Interviewer: A tryptophan stands out among the methionines and leucines of this site on an RNA helicase from Anaerostipes, possibly a single domain of it.

The target sequence is: MDNEQLLNSIYQNIQMVLETIPEIRKVTTDCDFKEVLNSHEQTYQNLLSVTRQRLDAEGYTPEEINELLKNYSEWMTKLKAMTDKSTSHLSEMCITGYTMGMIQSIQKWRQYCDASKDTLLLAQQLSIQHQKSIDSLKKYL

The starting minibinder, 66 residues long, is: DEELKRKIARLEFKRDQLRFQAQYLYYVEVVAGGGDNPPDIAPSALGLAEAAKVQKEVEKKKKELQ

Predicted complex (target, then binder):
Amino acid sequence: MDNEQLLNSIYQNIQMVLETIPEIRKVTTDCDFKEVLNSHEQTYQNLLSVTRQRLDAEGYTPEEINELLKNYSEWMTKLKAMTDKSTSHLSEMCITGYTMGMIQSIQKWRQYCDASKDTLLLAQQLSIQHQKSIDSLKKYL
Amino acid sequence: DEELKRKIARLEFKRDQLRFQAQYLYYVEVVAGGGDNPPDIAPSALGLAEAAKVQKEVEKKKKELQ
Repeated sequence: MDNEQLLNSIYQNIQMVLETIPEIRKVTTDCDFKEVLNSHEQTYQNLLSVTRQRLDAEGYTPEEINELLKNYSEWMTKLKAMTDKSTSHLSEMCITGYTMGMIQSIQKWRQYCDASKDTLLLAQQLSIQHQKSIDSLKKYL
Repeated sequence: DEELKRKIARLEFKRDQLRFQAQYLYYVEVVAGGGDNPPDIAPSALGLAEAAKVQKEVEKKKKELQ
């Protein structure tokens, strides 16, 4: 149970990033910031692929994030109505999300501590990647 | 009953992940929502409502285990 649940928590953690980056990218006009977001998206797509390959190799059914939380129309309305679309504000949004993901990754590997060593290392790698992503955005705050 | 215990563990995982996803969106919504027009149905609120439904199922299954 621990190995499957930890892998799926990692999978969903990455999915939250990949659901939000494109929406923030749509509202920014800062080309340098867009390129950083594109780089983040590529990195998390690769990590998602690695995580999916691990789920498949173990014979686990991948668990997707909840479809009701993917309500893009309400998301887009909120983002378009935002009065502060500055790179500073948008980077704060991204850093907030990455911080939440990093905390969850640490809490889950501690909760599912009987997962395989490879899965525990993948959860650690995710946390480290979130920290790297945060660090890359600090200059925009 | 090991099968019932496994079902409870899967439901608890689902509840926890819905709470994480809802909390994630809540903080993003709060940062973005410095504007004056919040959506009528926030994605974070939908996620918390779904998590509450799963929590009721957890409680029901735990009573069956006793």

How do they meet?

Designer: The binder's first helix makes most of the contacts, while its second passes that tryptophan, target Trp75. All structures and outcomes here are computed predictions, not measurements. Each step mutates the template, meaning the best design so far, and is compared with it.

Interviewer: What does Gly47Leu do in the second helix?

Designer: Computed binding goes up, and this becomes the template. Glycine only grazes target Leu69, whereas leucine rests against target Asn66 and Leu68, probably filling vacant space. Binder Tyr24 also gains a hydrogen bond to target Thr20.

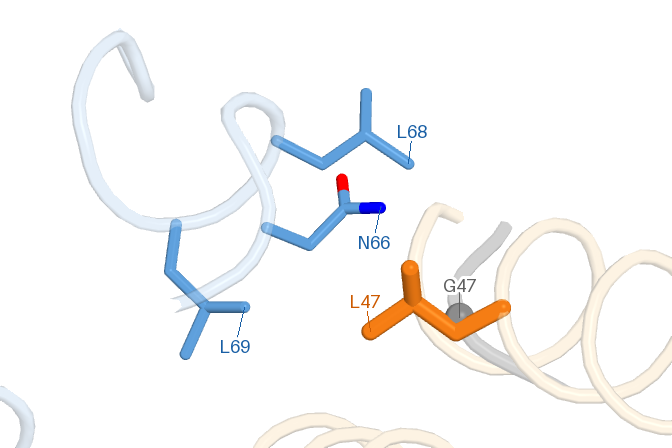
Gly47Leu, with the old residue gray, the new one orange, and target Asn66, Leu68 and Leu69 blue. The close-ups each come from a single predicted structure, whose polar contacts are dashed; some don't hold up in repeat predictions, and the text doesn't count them.

Interviewer: And Asp16Lys, in the first helix?

Designer: It is predicted to be very harmful. Aspartate forms a salt bridge with target Lys108, and the variant has no reliable placement. Facing one positive charge with another likely turns attraction into repulsion.

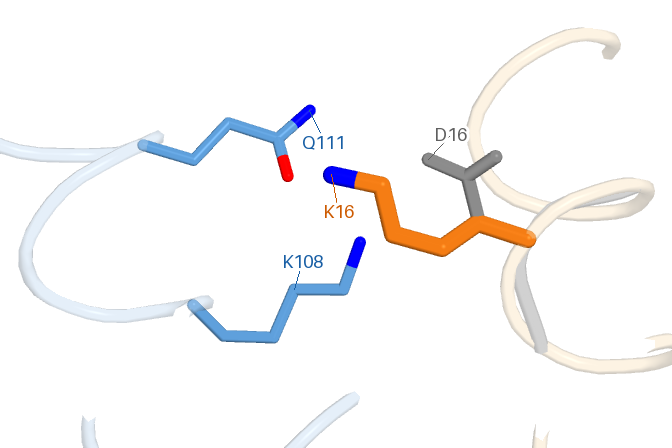
Asp16Lys overlaid on the template's pose, near target Lys108 and Gln111.

Interviewer: What about Phe13Asn, Phe20Trp and Tyr24Phe together?

Designer: Computed binding holds about level, so the template stays. Asn13 gives up the ring's contacts with target Asn8, Ser9 and Glu63 but hydrogen-bonds to Tyr112. Trp20 shifts toward target Gln12, Asn13 and Met16, and Phe24 keeps its packing without the bond to target Thr20. Gains and losses may cancel.

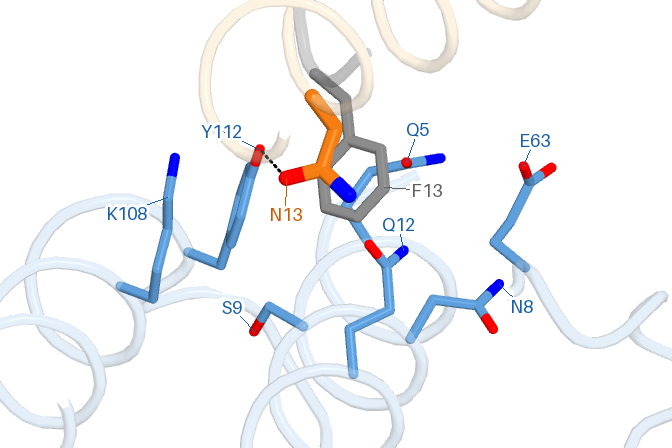
Phe13Asn among target Gln5, Asn8, Ser9, Glu63 and Tyr112.

Interviewer: How does Arg10His fare, early in the first helix?

Designer: It is predicted to be harmless, but isn't kept. Arginine's contact with target Met1 and salt bridge to Glu4 give way to a hydrogen bond with target Glu63, which may compensate.

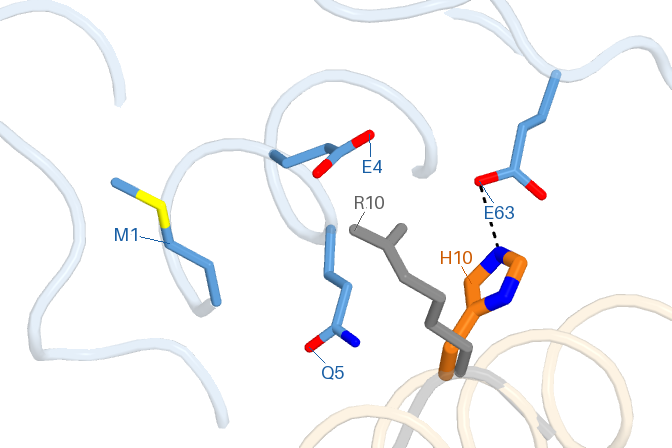
Arg10His with target Met1, Glu4 and Glu63.

Interviewer: What happens with Pro43Ile in the second helix?

Designer: Computed binding goes down sharply. Proline lies against target Tyr72, and with isoleucine the binder cannot be placed with confidence. A bulkier, branched side chain may not fit there.

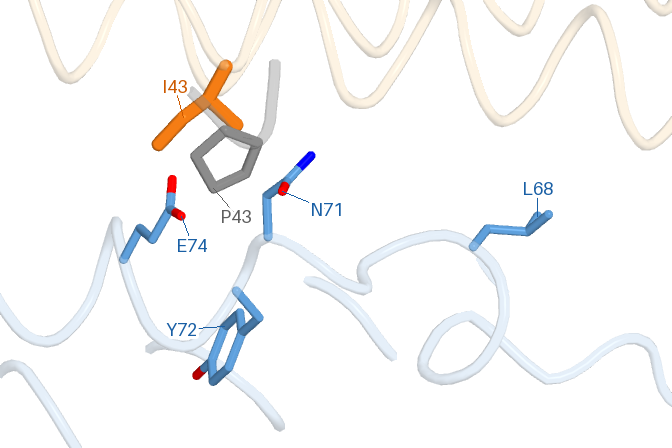
Pro43Ile beside target Leu68 and Tyr72.

Interviewer: And the combination of Phe13Val, Gln17Leu and Ala32Glu?

Designer: This step is predicted to be very harmful, leaving no dependable pose. It removes a broadly packed ring, forfeits glutamine's hydrogen bonds to target Gln12 and Gln104, and puts a charge where alanine touches target Met82. Any of these could be responsible.

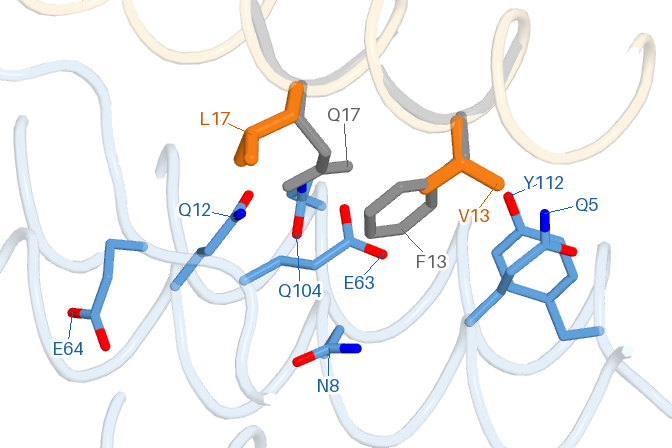
Phe13Val and Gln17Leu overlaid on the template's pose, with target Gln12, Gln104 and Tyr112.

Interviewer: What does Glu29Phe do, late in the first helix?

Designer: It is predicted to be helpful and joins the template. Glutamate merely brushes target Tyr72, while phenylalanine reaches target Thr20, Trp75, Leu79 and Met93. That largely hydrophobic patch plausibly suits a ring better than a charge, which is costly to bury.

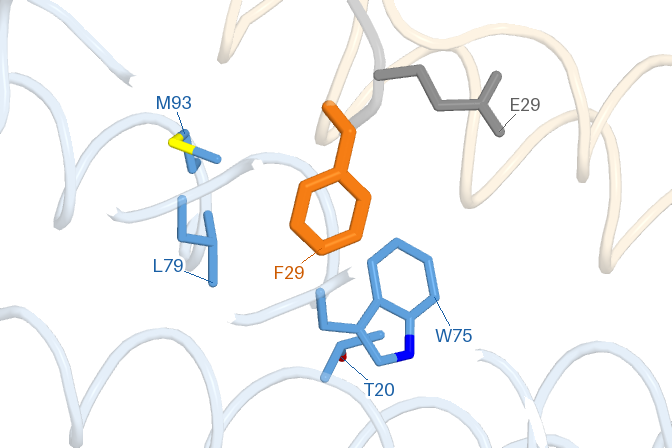
Glu29Phe, with the old binder overlaid on the new pose, among target Thr20, Trp75, Leu79 and Met93.

Interviewer: How about Gln17Asn, Gln21Pro and Asp40Ala?

Designer: Computed binding goes down, so none is kept. The shorter Asn17 no longer reaches target Gln104. Pro21 loses hydrogen bonds to target Gln12 and the Asn66 backbone, and may distort the first helix. In the second, Ala40 loses a salt bridge to target Lys78. Their effects can't be separated here.

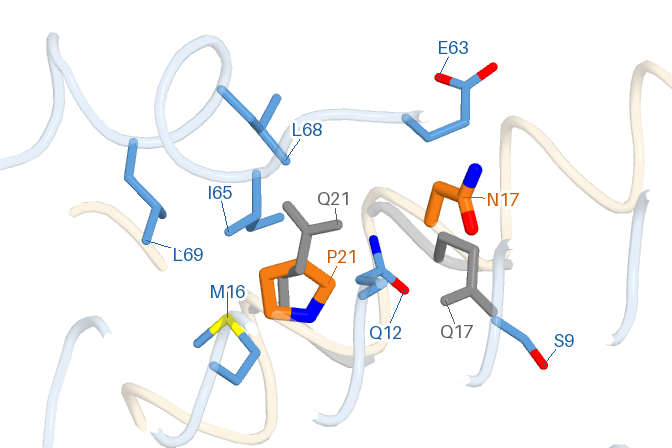
Gln21Pro and Gln17Asn near target Gln12, Met16 and Ile65.

Interviewer: What follows from Arg10Glu, Leu25Pro and Phe29Trp?

Designer: Computed binding goes down steeply, and no trustworthy pose emerges. Glu10 could repel target Glu4, proline could kink the helix where leucine meets target Leu69 and Trp75, and tryptophan could overfill the space around position 29.

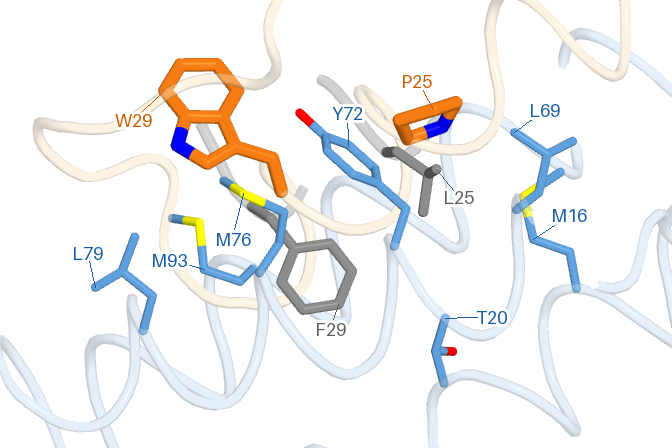
Phe29Trp and Leu25Pro with target Thr20, Leu69, Leu79 and Met93.

Interviewer: And Leu18Met, Tyr24Met and Ala32Ser?

Designer: Together they are predicted to be very harmful, with the binder's position left uncertain. In the template, Leu18 touches target Asn66, Tyr24 lies against target Met16, Thr20, Gly97 and Met100, and Ala32 meets target Met93 and Thr96. Losing the rigid ring is a plausible cause, though it isn't isolated.

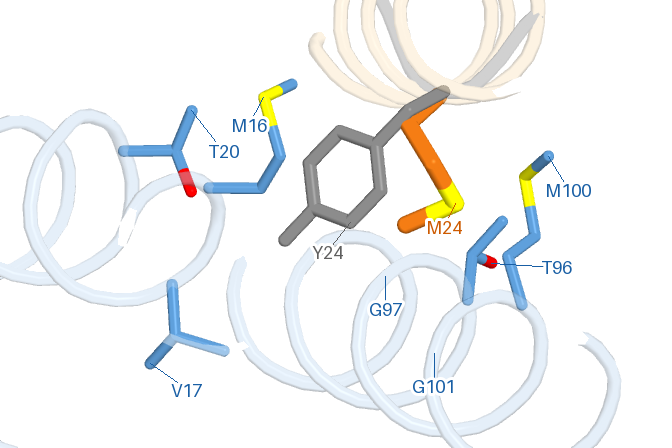
Tyr24Met overlaid on the template's pose, among target Met16, Thr20, Gly97 and Met100.

Interviewer: What about Phe13Gln, Asp40Ala and Leu46Lys?

Designer: The set is predicted to be harmless, and the template stands. Gln13 trades some packing for hydrogen bonds to target Lys108, Tyr112 and the Gln5 backbone. Ala40 drops the bridge to target Lys78, while Lys46 preserves leucine's contact with target Leu68, presumably through its long carbon chain.

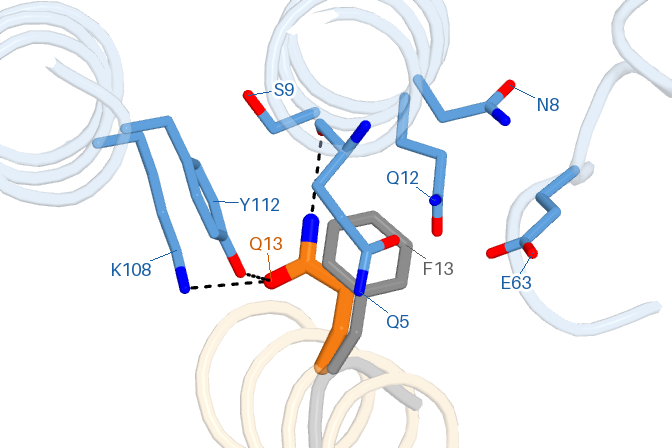
Phe13Gln with target Gln5, Lys108 and Tyr112.

Interviewer: How do Arg6Met, Asp40Ala and Pro43Gly fare?

Designer: Computed binding goes up, and all three enter the template. Met6 touches target Met1 as arginine does. The bridge to target Lys78 goes, and Gly43 only skims target Tyr72, but binder Pro39 gains a backbone hydrogen bond with that tyrosine and contact with target Trp75. Smaller residues may let this stretch settle closer, though no single mutation can take the credit.

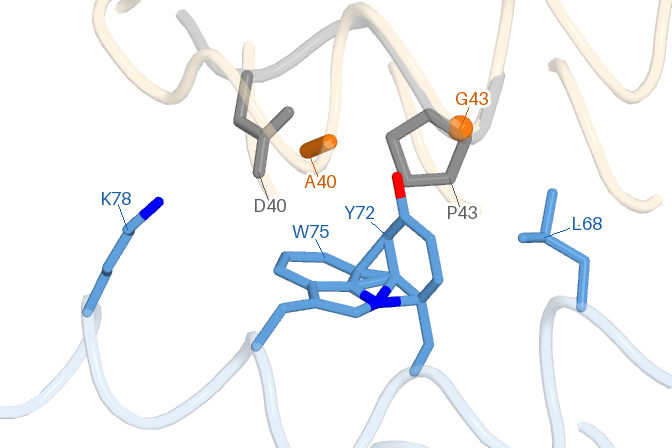
Asp40Ala and Pro43Gly beside target Tyr72, Trp75 and Lys78.

Interviewer: What does Tyr27Met do in the first helix?

Designer: Computed binding is essentially unchanged, so tyrosine stays. Both side chains lean on target Met100, suggesting that this contact doesn't require a ring.

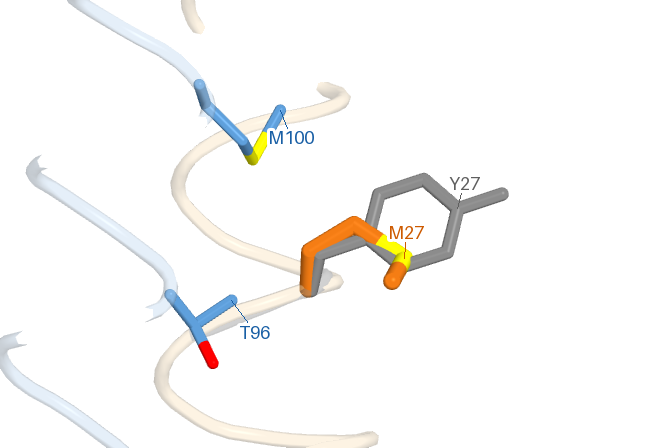
Tyr27Met near target Thr96 and Met100.

Interviewer: And Glu50Gln in the second?

Designer: It is predicted to be harmless and isn't carried forward. A glancing contact with target Asn66 becomes a hydrogen bond, perhaps worth little more than the bonds to water it replaces.

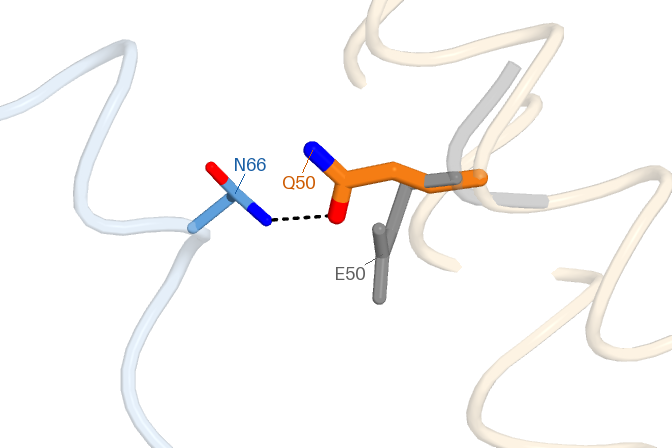
Glu50Gln beside target Asn66.

Interviewer: What happens with Leu18His, Val28Asn and Ala32Leu?

Designer: Computed binding goes down a long way. His18 adds a hydrogen bond to target Asn66 and Leu32 retains alanine's contacts, but Asn28 largely loses valine's packing against target Met93 and Thr96. Binder Gln21 and Leu47 also let go of target Leu69. A polar residue at 28 or extra bulk at 32 may unseat the helices.

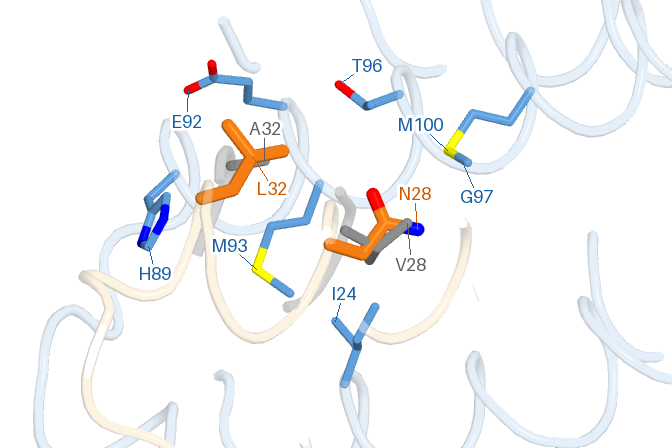
Ala32Leu and Val28Asn with target His89, Met93 and Thr96.

Interviewer: How about Phe20Trp on its own?

Designer: Computed binding hardly moves, and phenylalanine remains. The larger ring swaps target Met100 for Asn13 and Met16 while keeping Gln104. Binder Asp16 loses its salt bridge, so the earlier harm predicted for lysine there may reflect repulsion more than a missing bridge.

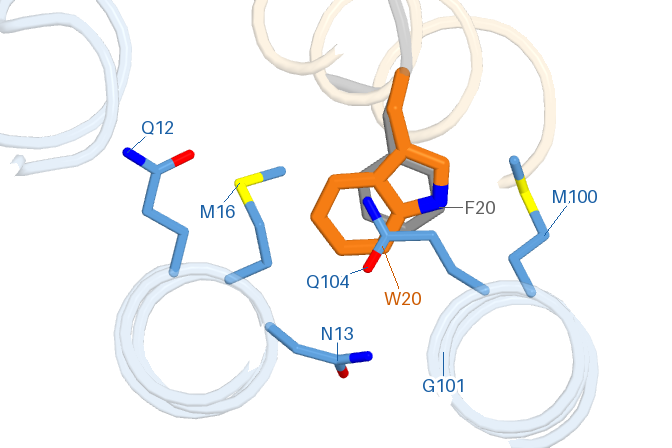
Phe20Trp among target Asn13, Met16, Met100 and Gln104.

Interviewer: And Met6Ile, near the binder's amino terminus?

Designer: The mutation is predicted to be harmless, leaving the template as it is. Either side chain touches target Met1. The distant binder Pro39 loses its hydrogen bond, which the local contacts don't explain.

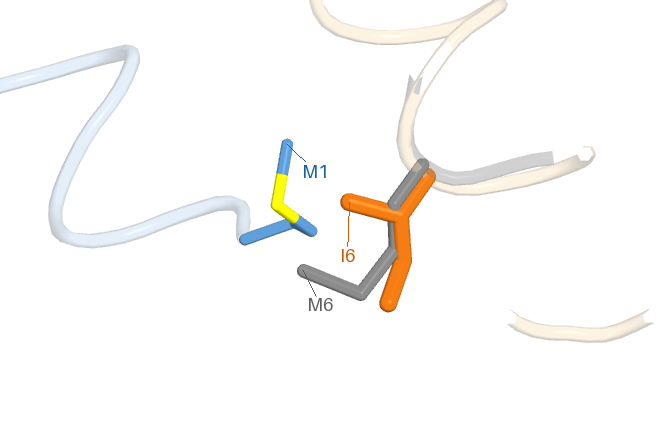
Met6Ile beside target Met1.

Interviewer: Which design comes out best overall?

Designer: The one carrying Arg6Met, Glu29Phe, Asp40Ala, Pro43Gly and Gly47Leu. Its computed binding is far above the start's, and its interface is predicted with confidence.

Its sequence is: DEELKMKIARLEFKRDQLRFQAQYLYYVFVVAGGGDNPPAIAGSALLLAEAAKVQKEVEKKKKELQ

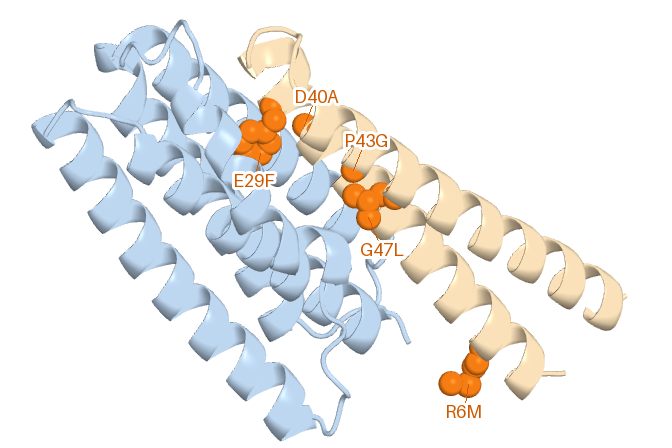
The whole final complex, with the target pale blue, the binder pale orange, and side chains that differ from the start as orange spheres.

Interviewer: So what does this target want from a binder?

Designer: The predictions most clearly favor hydrophobic side chains at binder positions 29 and 47. In the best design, Phe29 sits against target Thr20, Ile24, Met76, Leu79 and Met93, and Leu47 against target Asn66, Leu68 and Leu69. They also favor an acid at 16, opposite target Lys108, and a compact residue at 43.

Grouped mutations suggest, less firmly, keeping hydrogen-bonding glutamines at 17 and 21, an aromatic ring at 24, leucine at 25, and small nonpolar residues at 28 and 32. Positions 6, 10, 13, 20, 27, 46 and 50 accept some substitution, and the salt bridge from 40 appears dispensable.

The predictions argue against a positive charge at 16 and branched bulk at 43, and more tentatively against proline within the first helix or polar side chains facing target Met93.